The target was the periplasmic divalent cation tolerance protein from Xanthobacteraceae.

Target sequence: MDLKLVYSTFPSVASAEAVARTVVAERLAACANILPTMISVYAWQGVMERADEVVLLLKTTATCAADLMARVKAEHPYEVPAIVLIPLAGADSDFAAWVGAQTRPGGLPRG

Starting nanobody, numbered sequentially rather than by an antibody scheme: QVQLQESGGGLVQAGGSLRLSCAASGHTSSIISMGWFRQAPGKEREFVGAINWRGSSTSYADSVKDRFTISRDNAKNTVYLEMNNLKPEDTAVYYCAAEAYVTYDDGSFEWVDYWGQGTQVTVSS

In silico complex, binder last:
Amino acid sequence: MDLKLVYSTFPSVASAEAVARTVVAERLAACANILPTMISVYAWQGVMERADEVVLLLKTTATCAADLMARVKAEHPYEVPAIVLIPLAGADSDFAAWVGAQTRPGGLPRG
Amino acid sequence: QVQLQESGGGLVQAGGSLRLSCAASGHTSSIISMGWFRQAPGKEREFVGAINWRGSSTSYADSVKDRFTISRDNAKNTVYLEMNNLKPEDTAVYYCAAEAYVTYDDGSFEWVDYWGQGTQVTVSS
Repeated sequence: MDLKLVYSTFPSVASAEAVARTVVAERLAACANILPTMISVYAWQGVMERADEVVLLLKTTATCAADLMARVKAEHPYEVPAIVLIPLAGADSDFAAWVGAQTRPGGLPRG
Repeated sequence: QVQLQESGGGLVQAGGSLRLSCAASGHTSSIISMGWFRQAPGKEREFVGAINWRGSSTSYADSVKDRFTISRDNAKNTVYLEMNNLKPEDTAVYYCAAEAYVTYDDGSFEWVDYWGQGTQVTVSS
């Protein structure tokens, strides 16, 4: 099982949670972690800017990753959001199996 | 609720091809994936293949891989099963299935399955 994280940043907990609930319900991600406080620092038009933001981390499989990123982008409140795929060197085997069971790269549950 | 209607079954000679259709109606926005199962006489229902409704990922049973192709037409809320190089052992009732989710007022949800009535495919030798 080849696991991936998808990292994205949001303006609020509410907006991150809305996307998280959608992608988990659609089985594109097994679970979501929301880090409610993060400080972004960046340069914009010659000025150093500071913003309070929220981090969303999504646990998924390599098979689901592209669809997950597309779905996050489609529902994202920013016009050009940060959406980053993070490869993993490994994971606990029981956790990896659980992530695989929670996600649907195109299969139906066995009845 | 979601309703599923299969069509396209029939009689075909071994080596032939057939295309099944499954039209979804009702609360189709909650569909996660759609696909096909089949049941031959005296045997258990078995998975054939499925497609992610909101993405492009597909999966197939080993026995049909490289012979069957699943595709969808989102404008018609329809999934297709293109069956090529058919064999007598492909004879079965083919059922369309969908997985969807239901959200409740208390914020909870569940994944639910829907099934069509089935369509007969008979492959003569």

The structures and binding effects described here, however plausible, were computed and not measured.

## Mutant 1

N52F+R54E+S57W altered the binder's CDR2. Asn52 had grazed the target, Arg54 had formed a salt bridge with target Glu26 beside Arg71, and Ser57 had hydrogen-bonded to target Asp67 and the Pro105 backbone. The combination badly hurt predicted binding. No reliable complex emerged, perhaps partly because Glu54 would repel target Glu26.

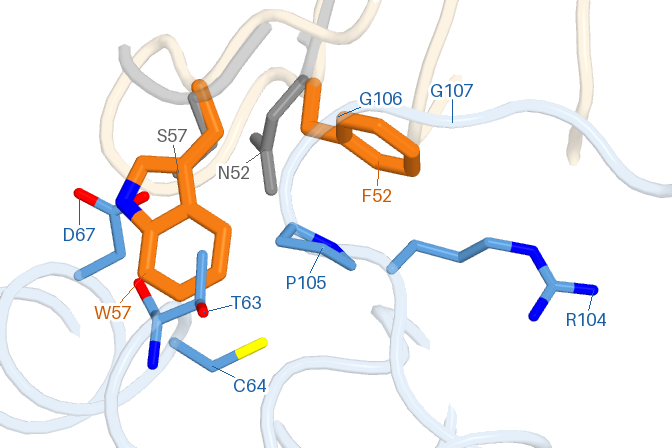
N52F and S57W overlaid on the earlier pose, with old side chains gray, new ones orange, and target residues, including Asp67 and Pro105, blue. Each close-up shows one of several predicted models, with close polar atoms joined by dashes; the text follows the consensus of the predictions, so the two can differ.

## Mutant 2

Before A50D+S57L+T103D, binder Ala50 lay against target Gly107 and Leu108, Ser57 bonded to target Asp67 and Pro105, and Thr103 in CDR3 had no steady partner. The predicted binding call was a gain, making this the running best. Asp50 still touched target Leu108, Leu57 settled against target Thr63, Cys64, Asp67 and Pro105, and Asp103 formed a salt bridge with target Arg21. Binder Asp113 also reached target Pro109. Added burial and charge pairing may both have helped.

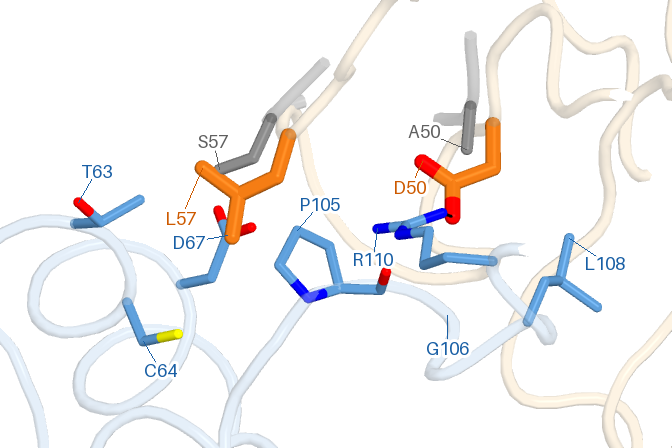
A50D and S57L near target Thr63, Cys64, Asp67, Pro105 and Leu108.

## Mutant 3

S33T+R54D replaced CDR1's Ser33, which skimmed target Gly106 to Leu108, and Arg54, the partner of target Glu26. Predicted binding worsened sharply. The binder could not be placed with confidence, plausibly because an acid again faced an acid.

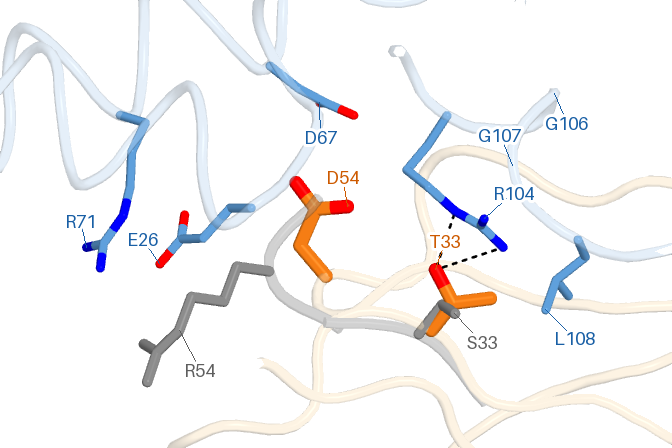
S33T and R54D near target Glu26, Arg71 and Gly106.

## Mutant 4

M34V+G35Q changed CDR1 residues that only brushed target Leu108. The change seemed to hurt modelled binding. Neither new residue held a steady contact, and binder Asp113 left target Pro109, although Arg54 now leaned on target Arg71. Altered packing within the nanobody may have been responsible.

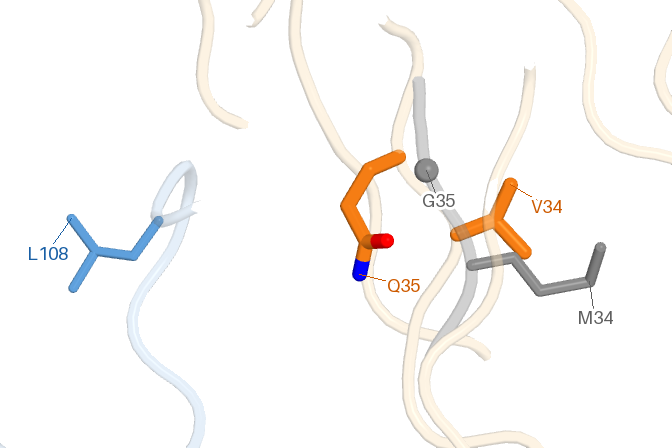
M34V and G35Q near target Leu108.

## Mutant 5

Y101L+D103G+F109Y altered CDR3, where Tyr101 and Phe109 rested on target Ala25 and Asp103 paired with target Arg21. The mutant was predicted to bind far less strongly than the running best. Its placement was uncertain; losing a ring and a salt bridge together may have loosened its hold on that helix.

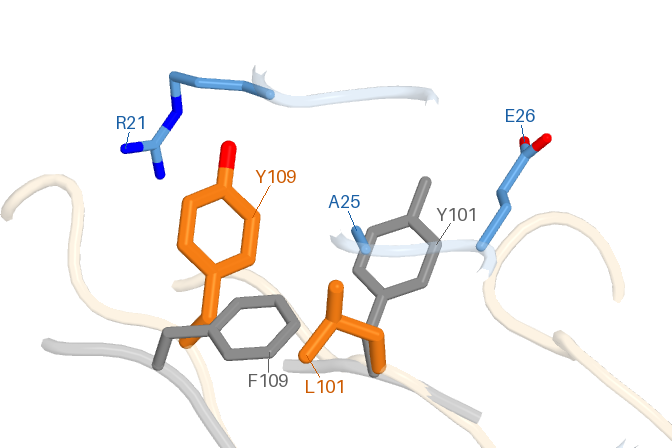
Y101L and F109Y overlaid on the earlier pose, near target Arg21, Ala25 and Glu26.

## Mutant 6

D50F+Y101E+D113Y replaced residues touching target Leu108, Ala25 and Pro109, respectively. It greatly hurt predicted binding, and no dependable pose emerged. A charge beside the methyl group of target Ala25, or extra bulk against the target loop, could have been costly.

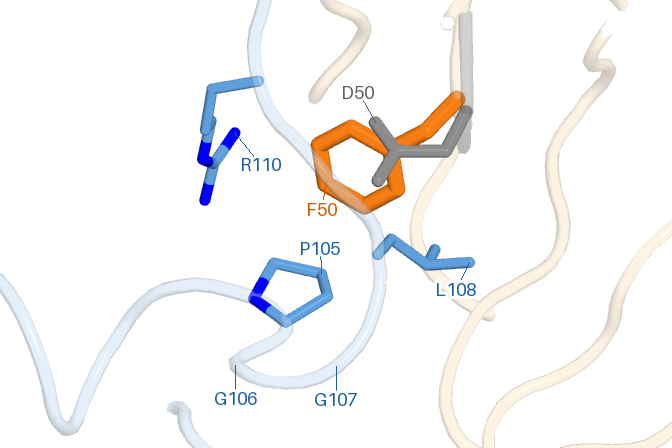
D50F beside target Pro105 to Leu108 and Arg110.

## Mutant 7

D50F+G55Y put rings in CDR2, where Asp50 met target Leu108 and Gly55 grazed target Asp67. The computed binding call was a large loss. Phe50 contacted target Pro105 and Leu108, and Tyr55 target Leu28 and Asp67, but binder Ile32 lost target Glu26 and Arg27. The rings may have made their contacts by displacing the binder.

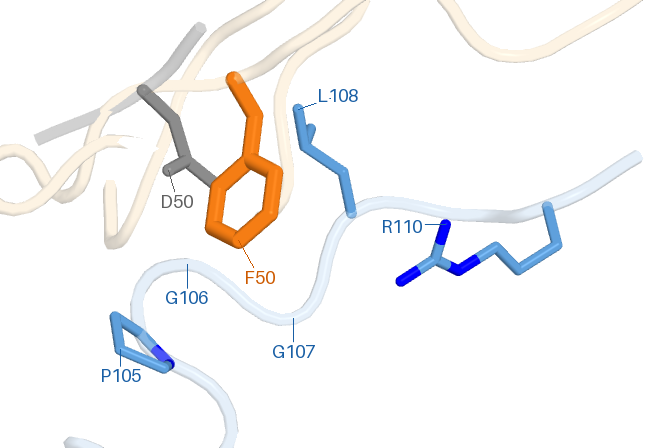
D50F near target Pro105, Leu108 and Arg110.

## Mutant 8

R54V+S56G+E99R replaced Arg54 and Glu99, salt-bridged to target Glu26 and Arg27 respectively, and Ser56, hydrogen-bonded to target Asp67. Modelled binding worsened greatly. No trustworthy complex emerged, probably because neither salt bridge could survive and Arg99 would face another arginine.

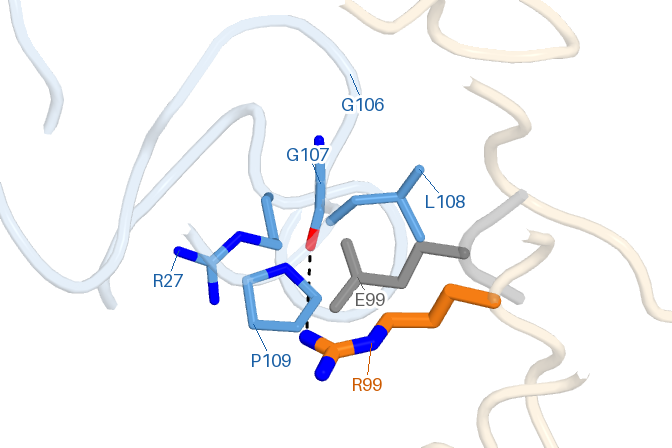
E99R near target Arg27 and Gly106 to Pro109.

## Mutant 9

Before S33T+G55R+E99D, Ser33 skimmed the target loop, Gly55 brushed target Asp67, and Glu99 paired with target Arg27. The change seemed to hurt predicted binding severely, leaving the pose unresolved. Aspartate keeps glutamate's charge but may have lacked its reach, though either accompanying mutation could have contributed.

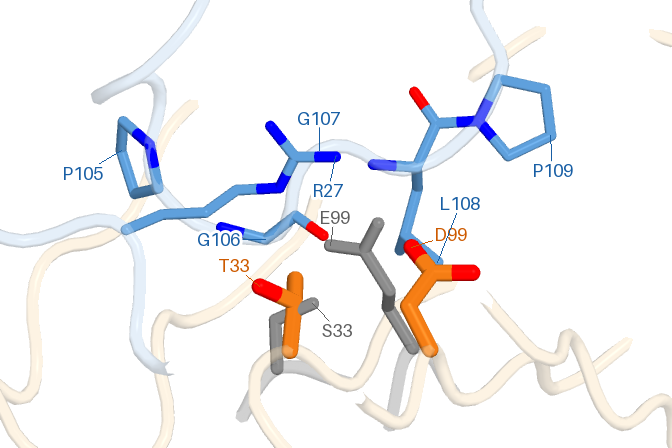
E99D and S33T overlaid on the earlier pose, near target Arg27 and Pro105 to Pro109.

## Mutant 10

I32L+Y101F+W111V changed Ile32, against target Glu26 and Arg27; Tyr101, on target Ala25; and Trp111, which bonded to that alanine's backbone and leaned on target Arg27. The mutant was expected to bind much less strongly than the running best. It could not be positioned reliably, possibly because valine lacks tryptophan's broad face and side-chain hydrogen-bond donor.

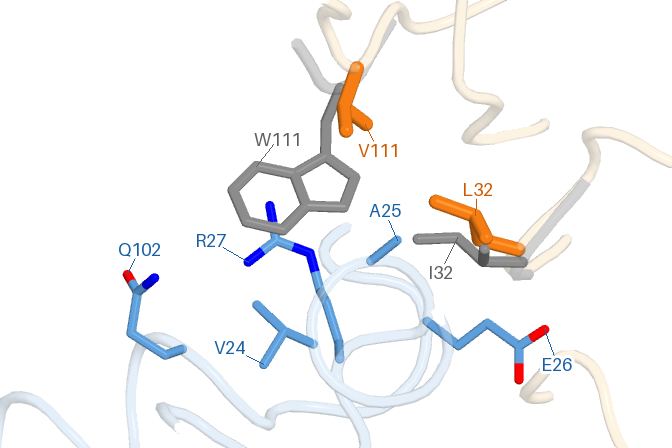
I32L and W111V overlaid on the earlier pose, near target Ala25, Glu26 and Arg27.

## Mutant 11

I32T+F109Y+W111Y replaced residues covering target Ala25 to Arg27. It hurt predicted binding. Tyr111 preserved the backbone bond to target Ala25 and the contact with Arg27, but Thr32 and Tyr109 only skimmed the target, and binder Leu57 lost target Thr63 and Asp67. Poorer nonpolar packing was a likely cause.

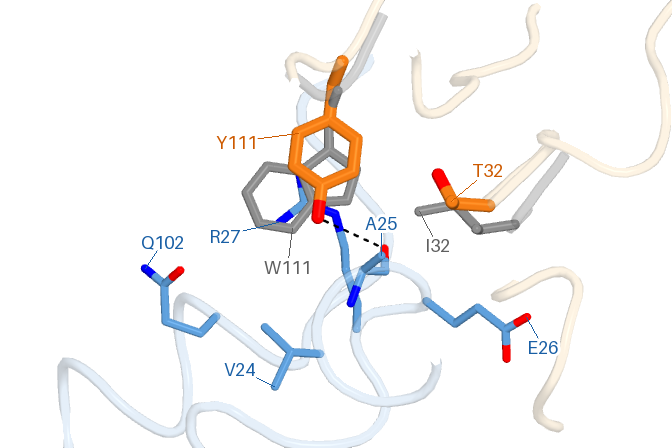
W111Y and I32T near target Val24 to Arg27.

## Mutant 12

Before R54W+S56N+A97F, Arg54 paired with target Glu26, Ser56 bonded to target Asp67, and Ala97 just reached target Leu108. The predicted binding call was a heavy loss. No convincing pose emerged; larger side chains may have crowded the interface while breaking its polar contacts.

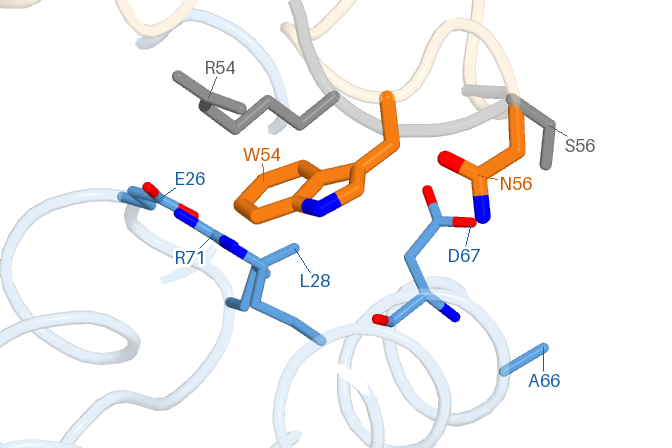
R54W and S56N overlaid on the earlier pose, near target Glu26, Asp67 and Arg71.

## Mutant 13

A98Y+D103A changed CDR3's Ala98, lightly touching target Leu108, and Asp103, paired with target Arg21. Computed binding worsened. Tyr98 added no firm contact, Ala103 had no steady partner, and binder Leu57 lost target Thr63. This suggested that the salt bridge was useful, without isolating its effect.

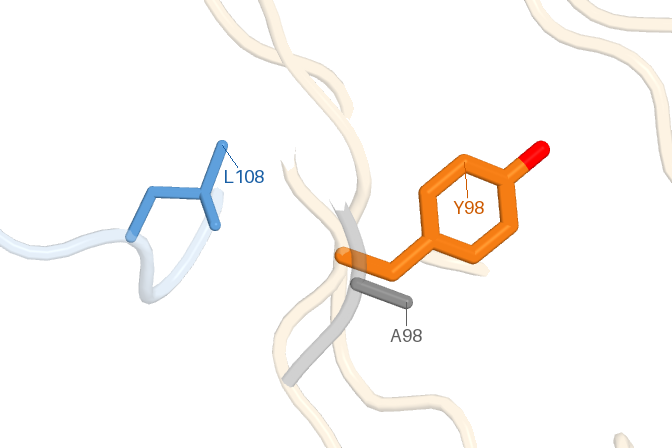
A98Y near target Leu108.

## Mutant 14

R54Q+L57D replaced Arg54, the partner of target Glu26, and Leu57, which covered target Thr63, Cys64, Asp67 and Pro105. The change seemed to hurt modelled binding. Gln54 hydrogen-bonded to target Glu26, while Asp57 put a negative charge near target Asp67. Repulsion and lost packing probably contributed, perhaps cushioned by glutamine's bond.

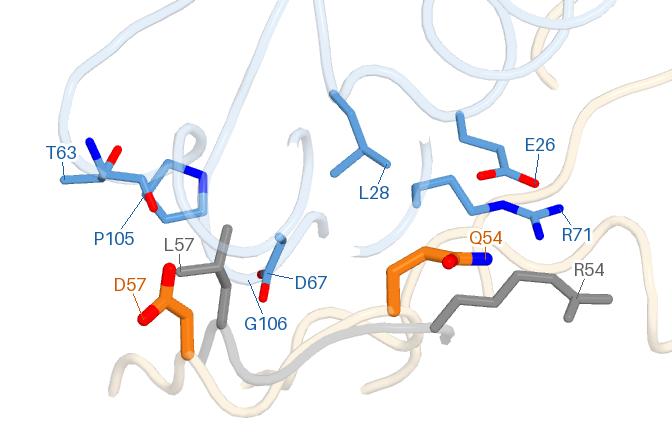
L57D and R54Q near target Glu26, Thr63, Asp67 and Arg71.

## Mutant 15

I32V+S108G trimmed Ile32, which lay against target Glu26 and Arg27, and CDR3's Ser108, which had no steady target contact. The mutant was predicted to bind more strongly than the running best and replaced it. Val32 kept isoleucine's contacts, Gly108 stayed unengaged, and binder Trp111 gained packing against target Ala25. A smaller side chain or more flexible loop may have eased the fit, but the contacts did not show which.

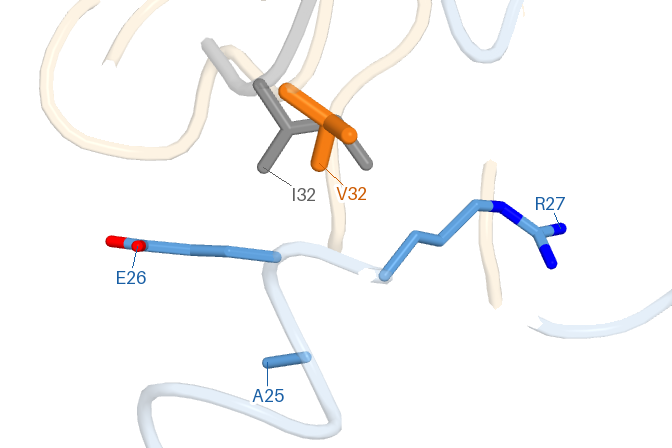
I32V near target Ala25, Glu26 and Arg27.

## Mutant 16

S56N+W111Y changed Ser56, bonded to target Asp67, and Trp111, seated on target Ala25 and Arg27. It badly hurt predicted binding. Tyr111 kept the backbone bond but lost packing against target Ala25, and Asn56 only grazed target Asp67. Binder Asn52 and Ser33 also lost their bonds to target Asp67 and Gly106, respectively, suggesting a disrupted polar network.

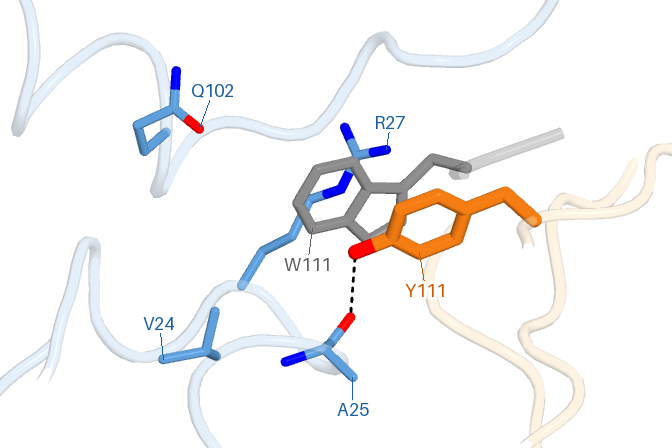
W111Y near target Val24, Ala25, Arg27 and Gln102.

## Mutant 17

S59V+Y101W replaced Ser59, hydrogen-bonded to target Arg110, and Tyr101, resting on target Ala25. The computed binding call was a loss. Trp101 still covered that alanine, but Val59 merely brushed target Arg104, and binder Ser33 and Asn52 again lost their hydrogen bonds. Those missing polar contacts may explain the decline.

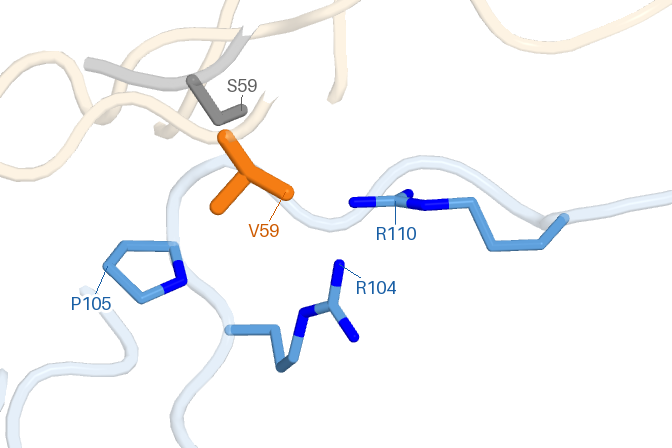
S59V near target Arg104, Pro105 and Arg110.

## What the predictions favored

The best design combined mutants 2 and 15, carrying I32V+A50D+S57L+T103D+S108G. It was predicted to bind far better than the start, with moderate confidence in the interface.

Final sequence: QVQLQESGGGLVQAGGSLRLSCAASGHTSSIVSMGWFRQAPGKEREFVGDINWRGSLTSYADSVKDRFTISRDNAKNTVYLEMNNLKPEDTAVYYCAAEAYVDYDDGGFEWVDYWGQGTQVTVSS

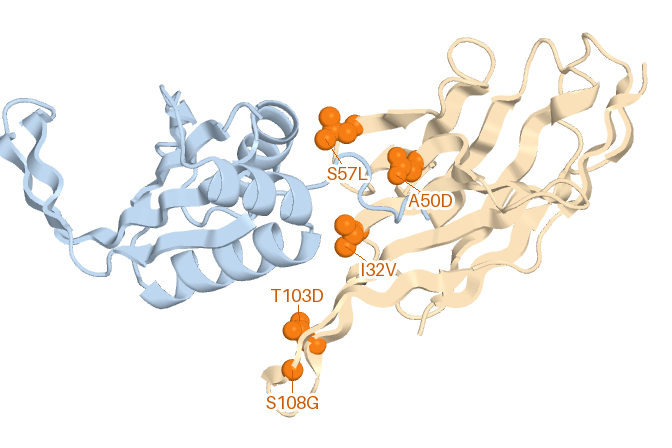
The final complex, with the target pale blue, the binder pale orange and side chains changed from the start as orange spheres.

Along target Arg21 to Arg27, the predictions favored complementary charges: binder Asp103 for target Arg21, Arg54 for target Glu26, and Glu99 for target Arg27. Nonpolar packing accompanied them, with compact binder Val32 against target Glu26 and Arg27, and the rings of binder Tyr101, Phe109 and Trp111 around target Ala25, whose backbone accepted the tryptophan's hydrogen bond.

Around target Asp67, they favored hydrogen bonds from binder Asn52 and Ser56 beside hydrophobic Leu57. Along the target loop they favored small polar side chains, with binder Ser33 bonding to the target Gly106 backbone, and binder Asp50 and Ser59 engaging target Arg110.

On the binder, the predictions argued against replacing Arg54 or Glu99, adding bulk at 50, 55 or 56, putting an acid at 57, or altering the rings at 101, 109 and 111. Every mutant combined mutations, so these preferences for individual positions remain inferences.